# Designing a minibinder against a bacterial glutathione peroxidase

The binder covers a patch of bacterial glutathione peroxidase made mostly of loops, where a tryptophan, a tyrosine and a histidine lie among glycines and charged side chains. It is a 63-residue minibinder with two helices joined by a loop.

Target sequence: MRYISFMLLTVLFSSSASSIYDFTVRTIDGKEKSLSDYKGKVVLIVNVASQCGYTPQYADLEKLYQKYRKDGFAILAFPSNDYGGQEPGSNADIKKFCTTTYGVTFDLFEKIPTKGEKKHPLYAYLTSHTNPPGEVSWNFEKFLISREGKVVARFKSHVAPLSAEITQAVERELAKR

Starting binder: SDEELEARIQRVIAQINDLVVQIRPLGDDGSPKDLRLVAQHDAAVDELDALEAERKRREEAKQ

All structures and outcomes here are computed, and no experiment supports them. Each candidate adds binder mutations to the current lead, initially the starting design, and those mutations are kept only if it comes out ahead.

## The surface around the target's Tyr54 and Trp138

What does Val20→Ile + Glu52→Ile, one mutation in each helix, do?

Prediction: The candidate comes out behind. Ile20 rests on the target's Gly53 and Tyr54 just as valine does, while Ile52 gives up a salt bridge to target Lys115. The extra bulk or the missing charge could be responsible.

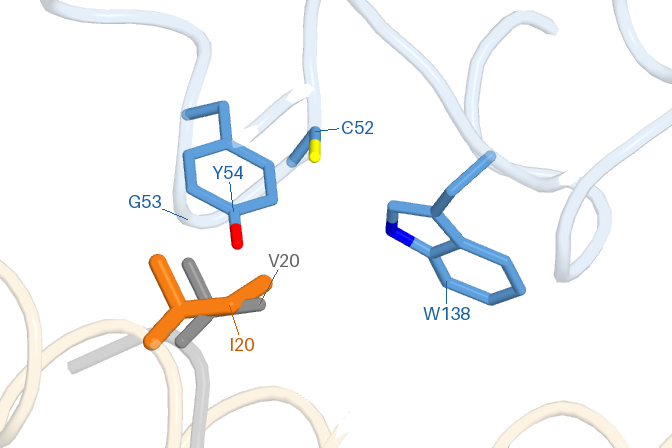
Val20→Ile near target Gly53 and Tyr54, with the old side chain gray, the new one orange and target residues blue. Only one of the repeated predictions is pictured each time, with dashes for its possible hydrogen bonds; the text counts only contacts that most of the models share.

How does the binder take the larger side chains of Val20→Lys + His41→Trp?

Prediction: It falls far behind, with no reliable placement on the target. In the current lead, Val20 lies against target Gly53 and Tyr54, and His41 against target Trp138. Both replacements may be too big, and lysine also brings a charge that is costly to bury.

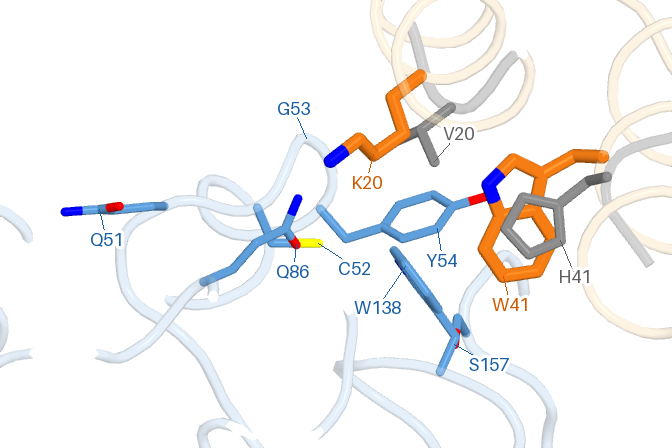
Val20→Lys + His41→Trp, with target Gly53, Tyr54 and Trp138.

What about Ile16→Lys + Ile23→Val, both in the first helix?

Prediction: This pair trails by a wide margin, and its docking is uncertain. Ile16 normally leans on target Trp138, whereas Ile23 only grazes target Tyr54 and His158. Losing a branched hydrophobic partner for the tryptophan is a plausible cause, though it is not isolated.

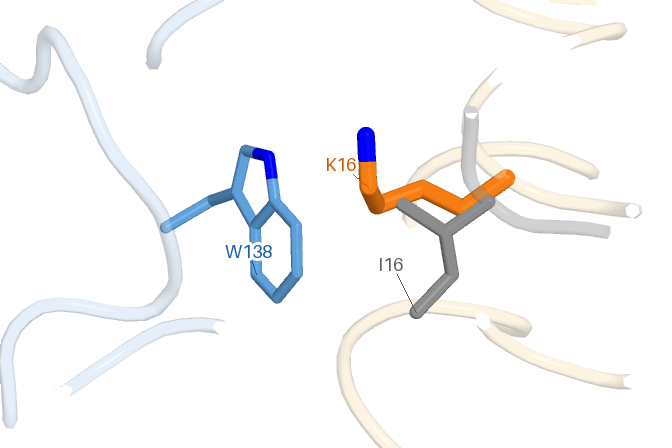
Ile16→Lys beside target Trp138.

Does Ile23→Val + Val38→Thr change the picture?

Prediction: The result is behind the current lead, without a dependable pose. Valine shortens a side chain already at the limit of reaching the target. Threonine swaps a methyl for a hydroxyl where Val38 meets target His158, so both may weaken the nonpolar contact there.

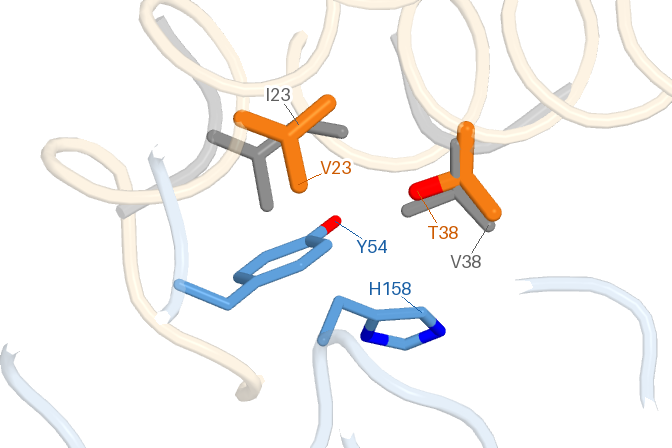
Ile23→Val + Val38→Thr near target Tyr54 and His158.

Where does Ile16→Val + Asp49→Glu, one carbon removed and one added, land?

Prediction: It lands behind. Val16 still touches target Trp138, but Glu49 replaces aspartate's salt bridge to target Lys115 with glancing contacts to Lys115, Val136 and Ser137. Keeping a charge does not guarantee keeping its geometry.

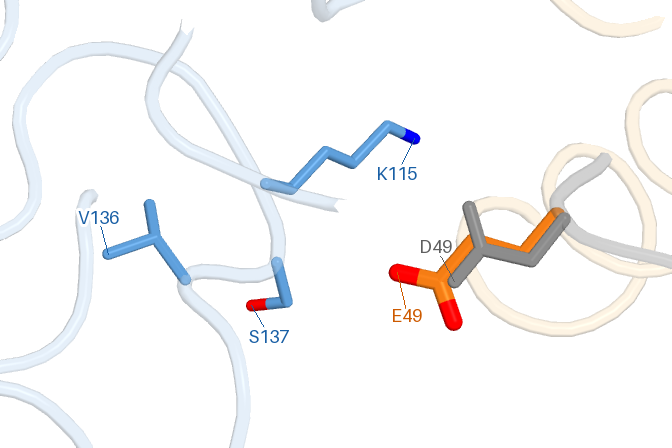
Asp49→Glu with target Lys115, Val136 and Ser137.

What follows from Val20→Ile + Leu48→Arg?

Prediction: The design drops far behind and has no trustworthy pose. Leu48 ordinarily sits against target Trp138. Since Ile20 could still meet target Gly53 and Tyr54 in an earlier candidate, suspicion falls on the arginine, which brings charge to a hydrophobic contact.

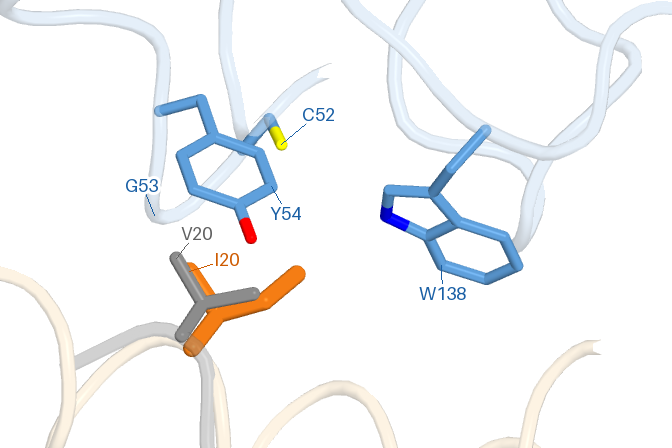
Val20→Ile among target Cys52, Gly53, Tyr54 and Trp138.

How does trimming two side chains, Ile16→Val + Val38→Ala, work out?

Prediction: The trimmed binder comes out behind. Val16 and Ala38 keep their respective contacts with target Trp138 and His158, and the binder's Leu26, Asp29 and Asp42 gain contacts with target Ala160, Ala164 and Lys156. The contacts alone do not explain the decline.

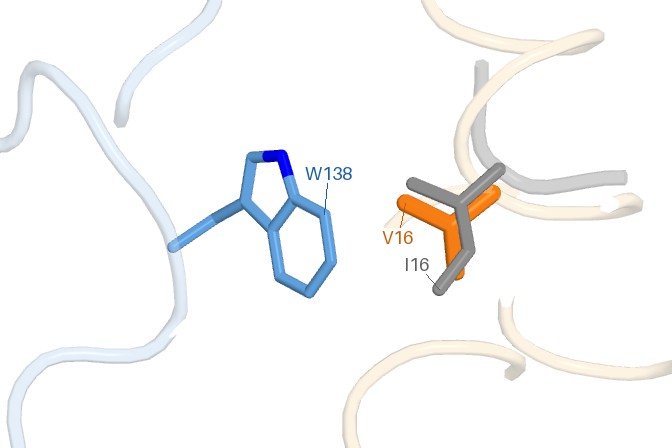
Ile16→Val next to target Trp138.

What happens with Ile16→Arg + Val45→Pro?

Prediction: This one ends up far behind, its position unresolved. Both original residues press on target Trp138, and Val45 also covers target Ser137. Arginine adds charge there, while proline lacks the backbone NH needed within a helix and may distort it.

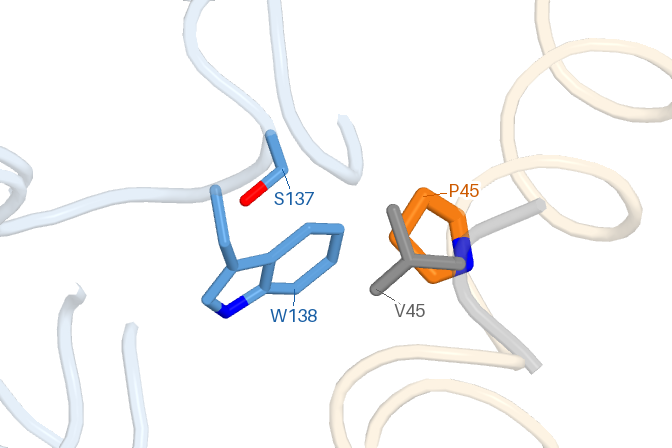
Val45→Pro beside target Ser137 and Trp138.

## The second helix and its surroundings

How does Ile13→Thr + Asp42→Leu compare?

Prediction: The current lead stays ahead, and the candidate's pose is doubtful. Ile13 normally rests on target Gly84, and Asp42 pairs with target Lys156. Threonine offers less nonpolar surface and leucine cannot form a salt bridge, so either could matter.

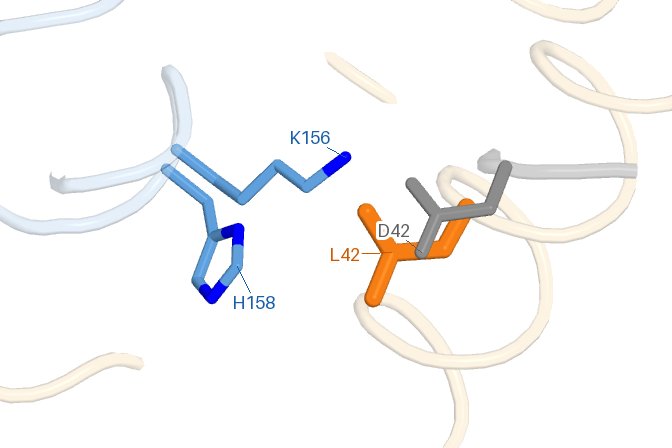
Asp42→Leu near target Lys156 and His158.

What is the effect of the neighboring mutations Leu48→Ile + Asp49→Asn?

Prediction: The two designs come out level. Ile48 keeps the contact with target Trp138, and Asn49 hydrogen-bonds to target Lys115 in place of a salt bridge, suggesting that a neutral partner can serve. Elsewhere, binder His41 moves from target Trp138 to Tyr54, binder Asp29 gains a backbone hydrogen bond to target Ala164, and binder Lys56 loses its pairing with target Glu117.

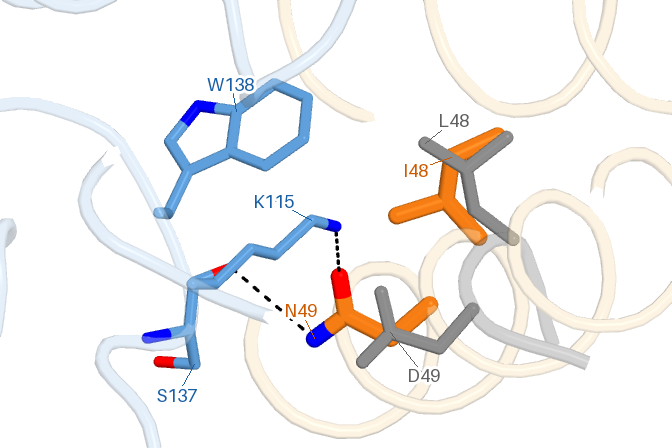
Leu48→Ile + Asp49→Asn with target Lys115, Ser137 and Trp138.

Does Ala44→Leu + Ala53→Glu make a difference?

Prediction: The standing is essentially unchanged. Neither second-helix position holds a lasting contact with the target before or after, which probably explains why bulk and charge are tolerated.

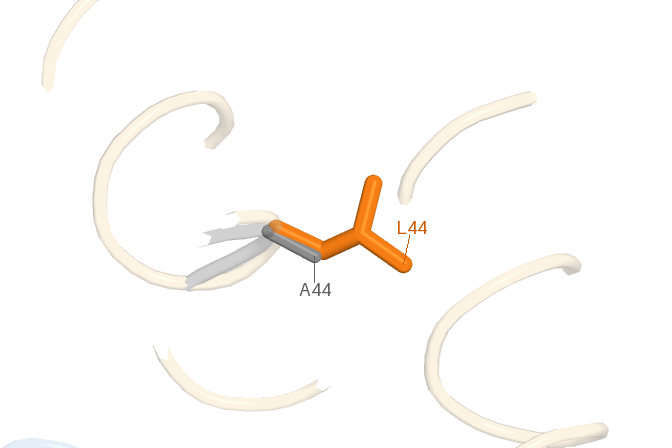
Ala44→Leu, with no target residue close enough to draw.

What of Ser31→Asp + Glu52→Leu, in the loop and second helix?

Prediction: It comes out far behind, with no convincing docked arrangement. Leu52 cannot keep glutamate's salt bridge to target Lys115. Ser31 has no regular target contact, but aspartate could disturb the binder's loop, so the cause remains open.

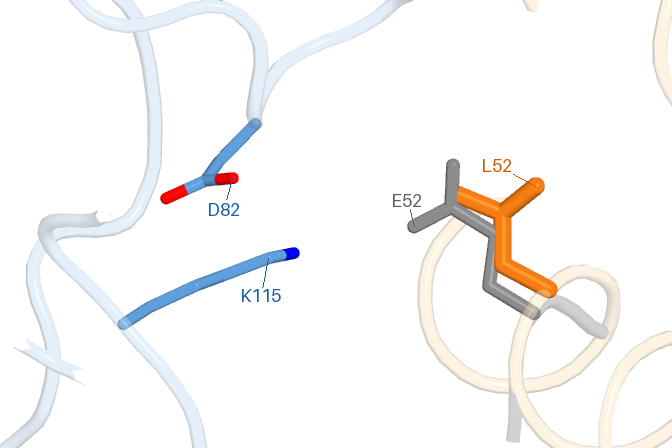
Glu52→Leu near target Asp82 and Lys115.

How does Ile23→Leu + Lys56→Val fare?

Prediction: It runs about even with the current lead. Leu23 brushes target Tyr54 and His158 as isoleucine does. Val56 makes no lasting contact, so the lysine's salt bridge to target Glu117 appears dispensable.

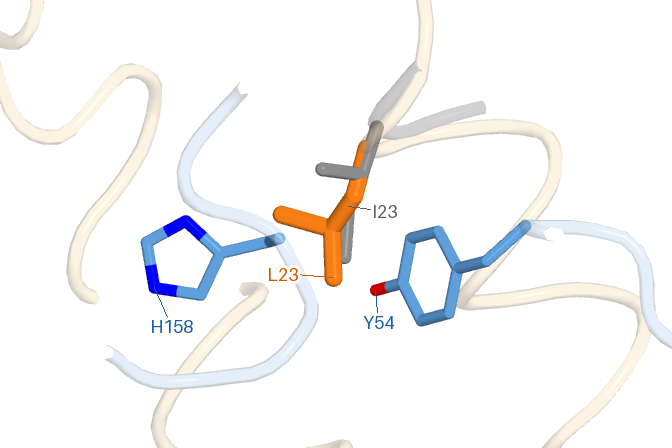
Ile23→Leu with target Tyr54 and His158.

## The first helix and the connecting loop

What do two aromatic rings, Val20→Trp + Asp49→Tyr, bring?

Prediction: They put the candidate far behind, and no clear pose emerges. Tryptophan may overfill the space valine occupies against target Gly53 and Tyr54. Tyrosine, meanwhile, removes the charge that pairs with target Lys115.

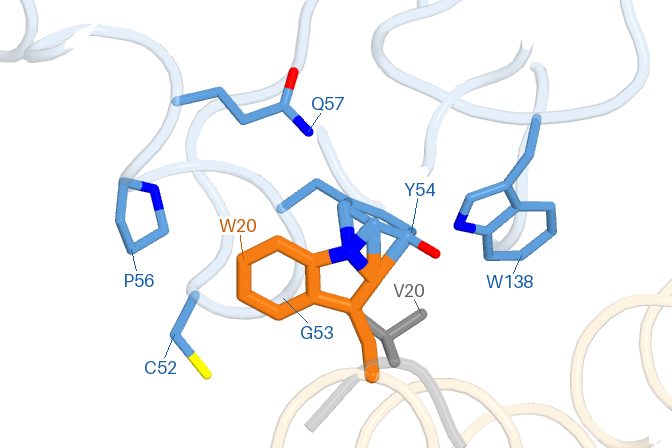
Val20→Trp with target Gly53, Tyr54, Pro56 and Trp138.

And Val20→Ser + Arg24→Tyr, one helical turn apart?

Prediction: This candidate comes out far ahead and becomes the current lead. The pose shifts, with Ser20 still against target Gly53 and Tyr54. Where Arg24 touched target Pro56 and hydrogen-bonded to the Gly53 backbone, Tyr24 lies against target Tyr54, Gln57, Ala160 and Pro161 and hydrogen-bonds to Asp60.

The binder's Asn17 now bonds to the Gly53 backbone, and its His41 both touches and hydrogen-bonds to Tyr54. A smaller residue 20 may let the helix settle closer while tyrosine covers more surface, but the two contributions cannot be separated.

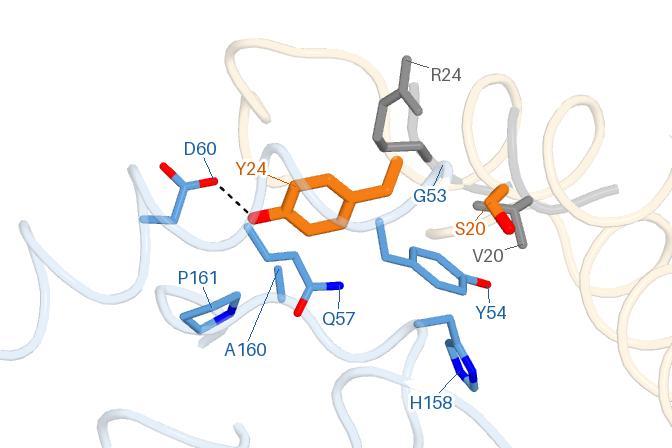
Val20→Ser + Arg24→Tyr with target Gly53, Tyr54, Gln57, Asp60, Ala160 and Pro161.

Building on Ser20 and Tyr24, what does Asp28→Gly + Glu52→Asp do?

Prediction: Neither design pulls ahead. Asp28 touches target Ala160 but sits near the like-charged target Asp60, and glycine gives up both, merely skimming target His158. Binder Tyr24 trades target Tyr54, Ala160 and Pro161 for Pro56, and binder Ile23 settles onto His158, so gains and losses may cancel. Position 52 has no stable contact in either model.

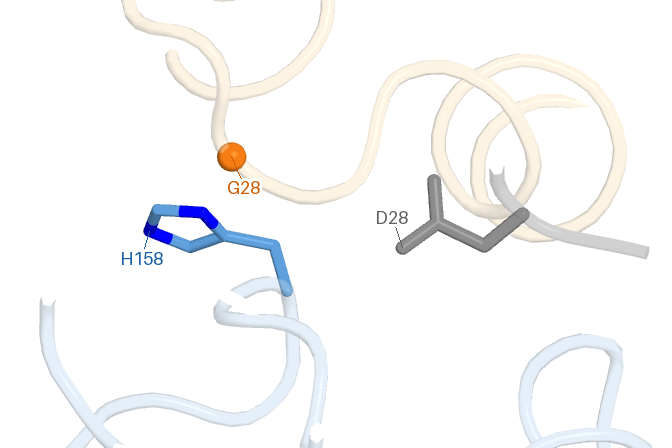
Asp28→Gly near target His158, with the old binder laid onto the new pose.

Does the added negative charge of Arg8→Glu + Ala53→Glu matter?

Prediction: The comparison is roughly a tie. These positions, one in each helix, stay out of steady contact with the target, so their charge seems to matter little.

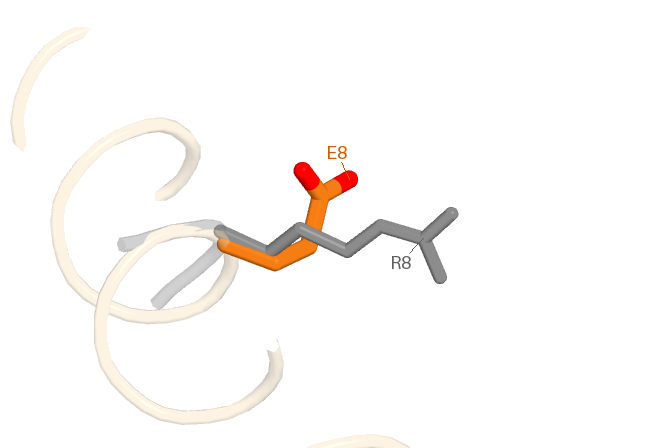
Arg8→Glu, with no target residue near enough to draw.

How does Tyr24→Asn + Asp34→Glu turn out?

Prediction: It comes out ahead and takes over as the current lead. Asn24 gives up tyrosine's contacts with target Asp60, Ala160 and Pro161, but stays on Tyr54 and hydrogen-bonds to Gln57. Glu34 just reaches target His158, where aspartate had no regular contact.

Binder Ser20 gains a hydrogen bond to the target's Gly53 backbone, and binder Asp28 meets target Val159, though near the like-charged Glu165. Well-placed hydrogen bonds may outweigh the lost aromatic surface, but neither mutation is tested alone.

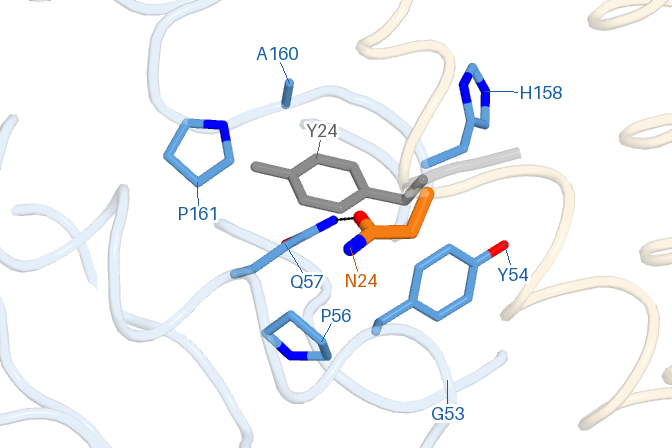
Tyr24→Asn with target Gly53, Tyr54, Gln57, Ala160 and Pro161.

## The whole interface

The best design overall carries Val20→Ser + Arg24→Asn + Asp34→Glu. It comes out far ahead of the starting binder in the prediction, with a confidently modelled interface.

Final binder: SDEELEARIQRVIAQINDLSVQINPLGDDGSPKELRLVAQHDAAVDELDALEAERKRREEAKQ

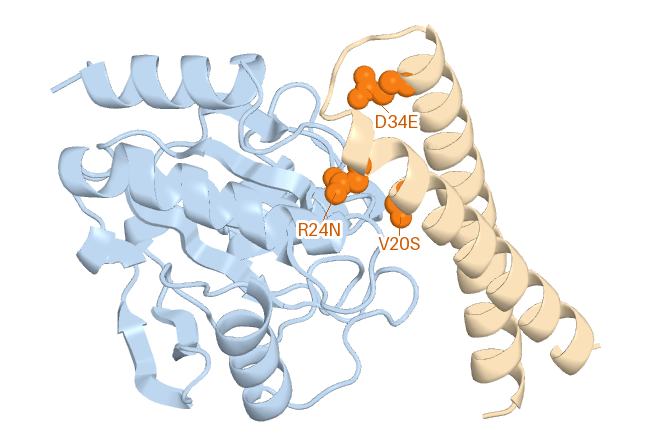
The final complex, with the target pale blue, the binder pale orange and side chains that differ from the start as orange spheres.

Around the target's Gly53, Tyr54 and Gln57, the predictions favor compact hydrogen-bonding partners: the binder's Asn17, Ser20, Asn24 and His41. Every candidate that enlarges position 20 falls behind, although each also carries a second mutation.

Against target Trp138, they favor hydrophobic side chains: the binder's Ile16, Val45 and Leu48, with isoleucine tolerated at 48. Binder Ile23 and Val38 cover target His158, and binder Ile13 rests on target Gly84. Candidates that put charge at 16 or 48, put proline at 45, or shrink 16, 23 or 38 all fare worse.

At the charged rim, the final model pairs binder Asp42 with target Lys156, and binder Asp49 and Glu52 with target Lys115. Asparagine is tolerated at 49, and the salt bridge from binder Lys56 looks optional. The predictions favor keeping acidic or short polar partners facing those target lysines and avoiding hydrophobic replacements at 42, 49 and 52.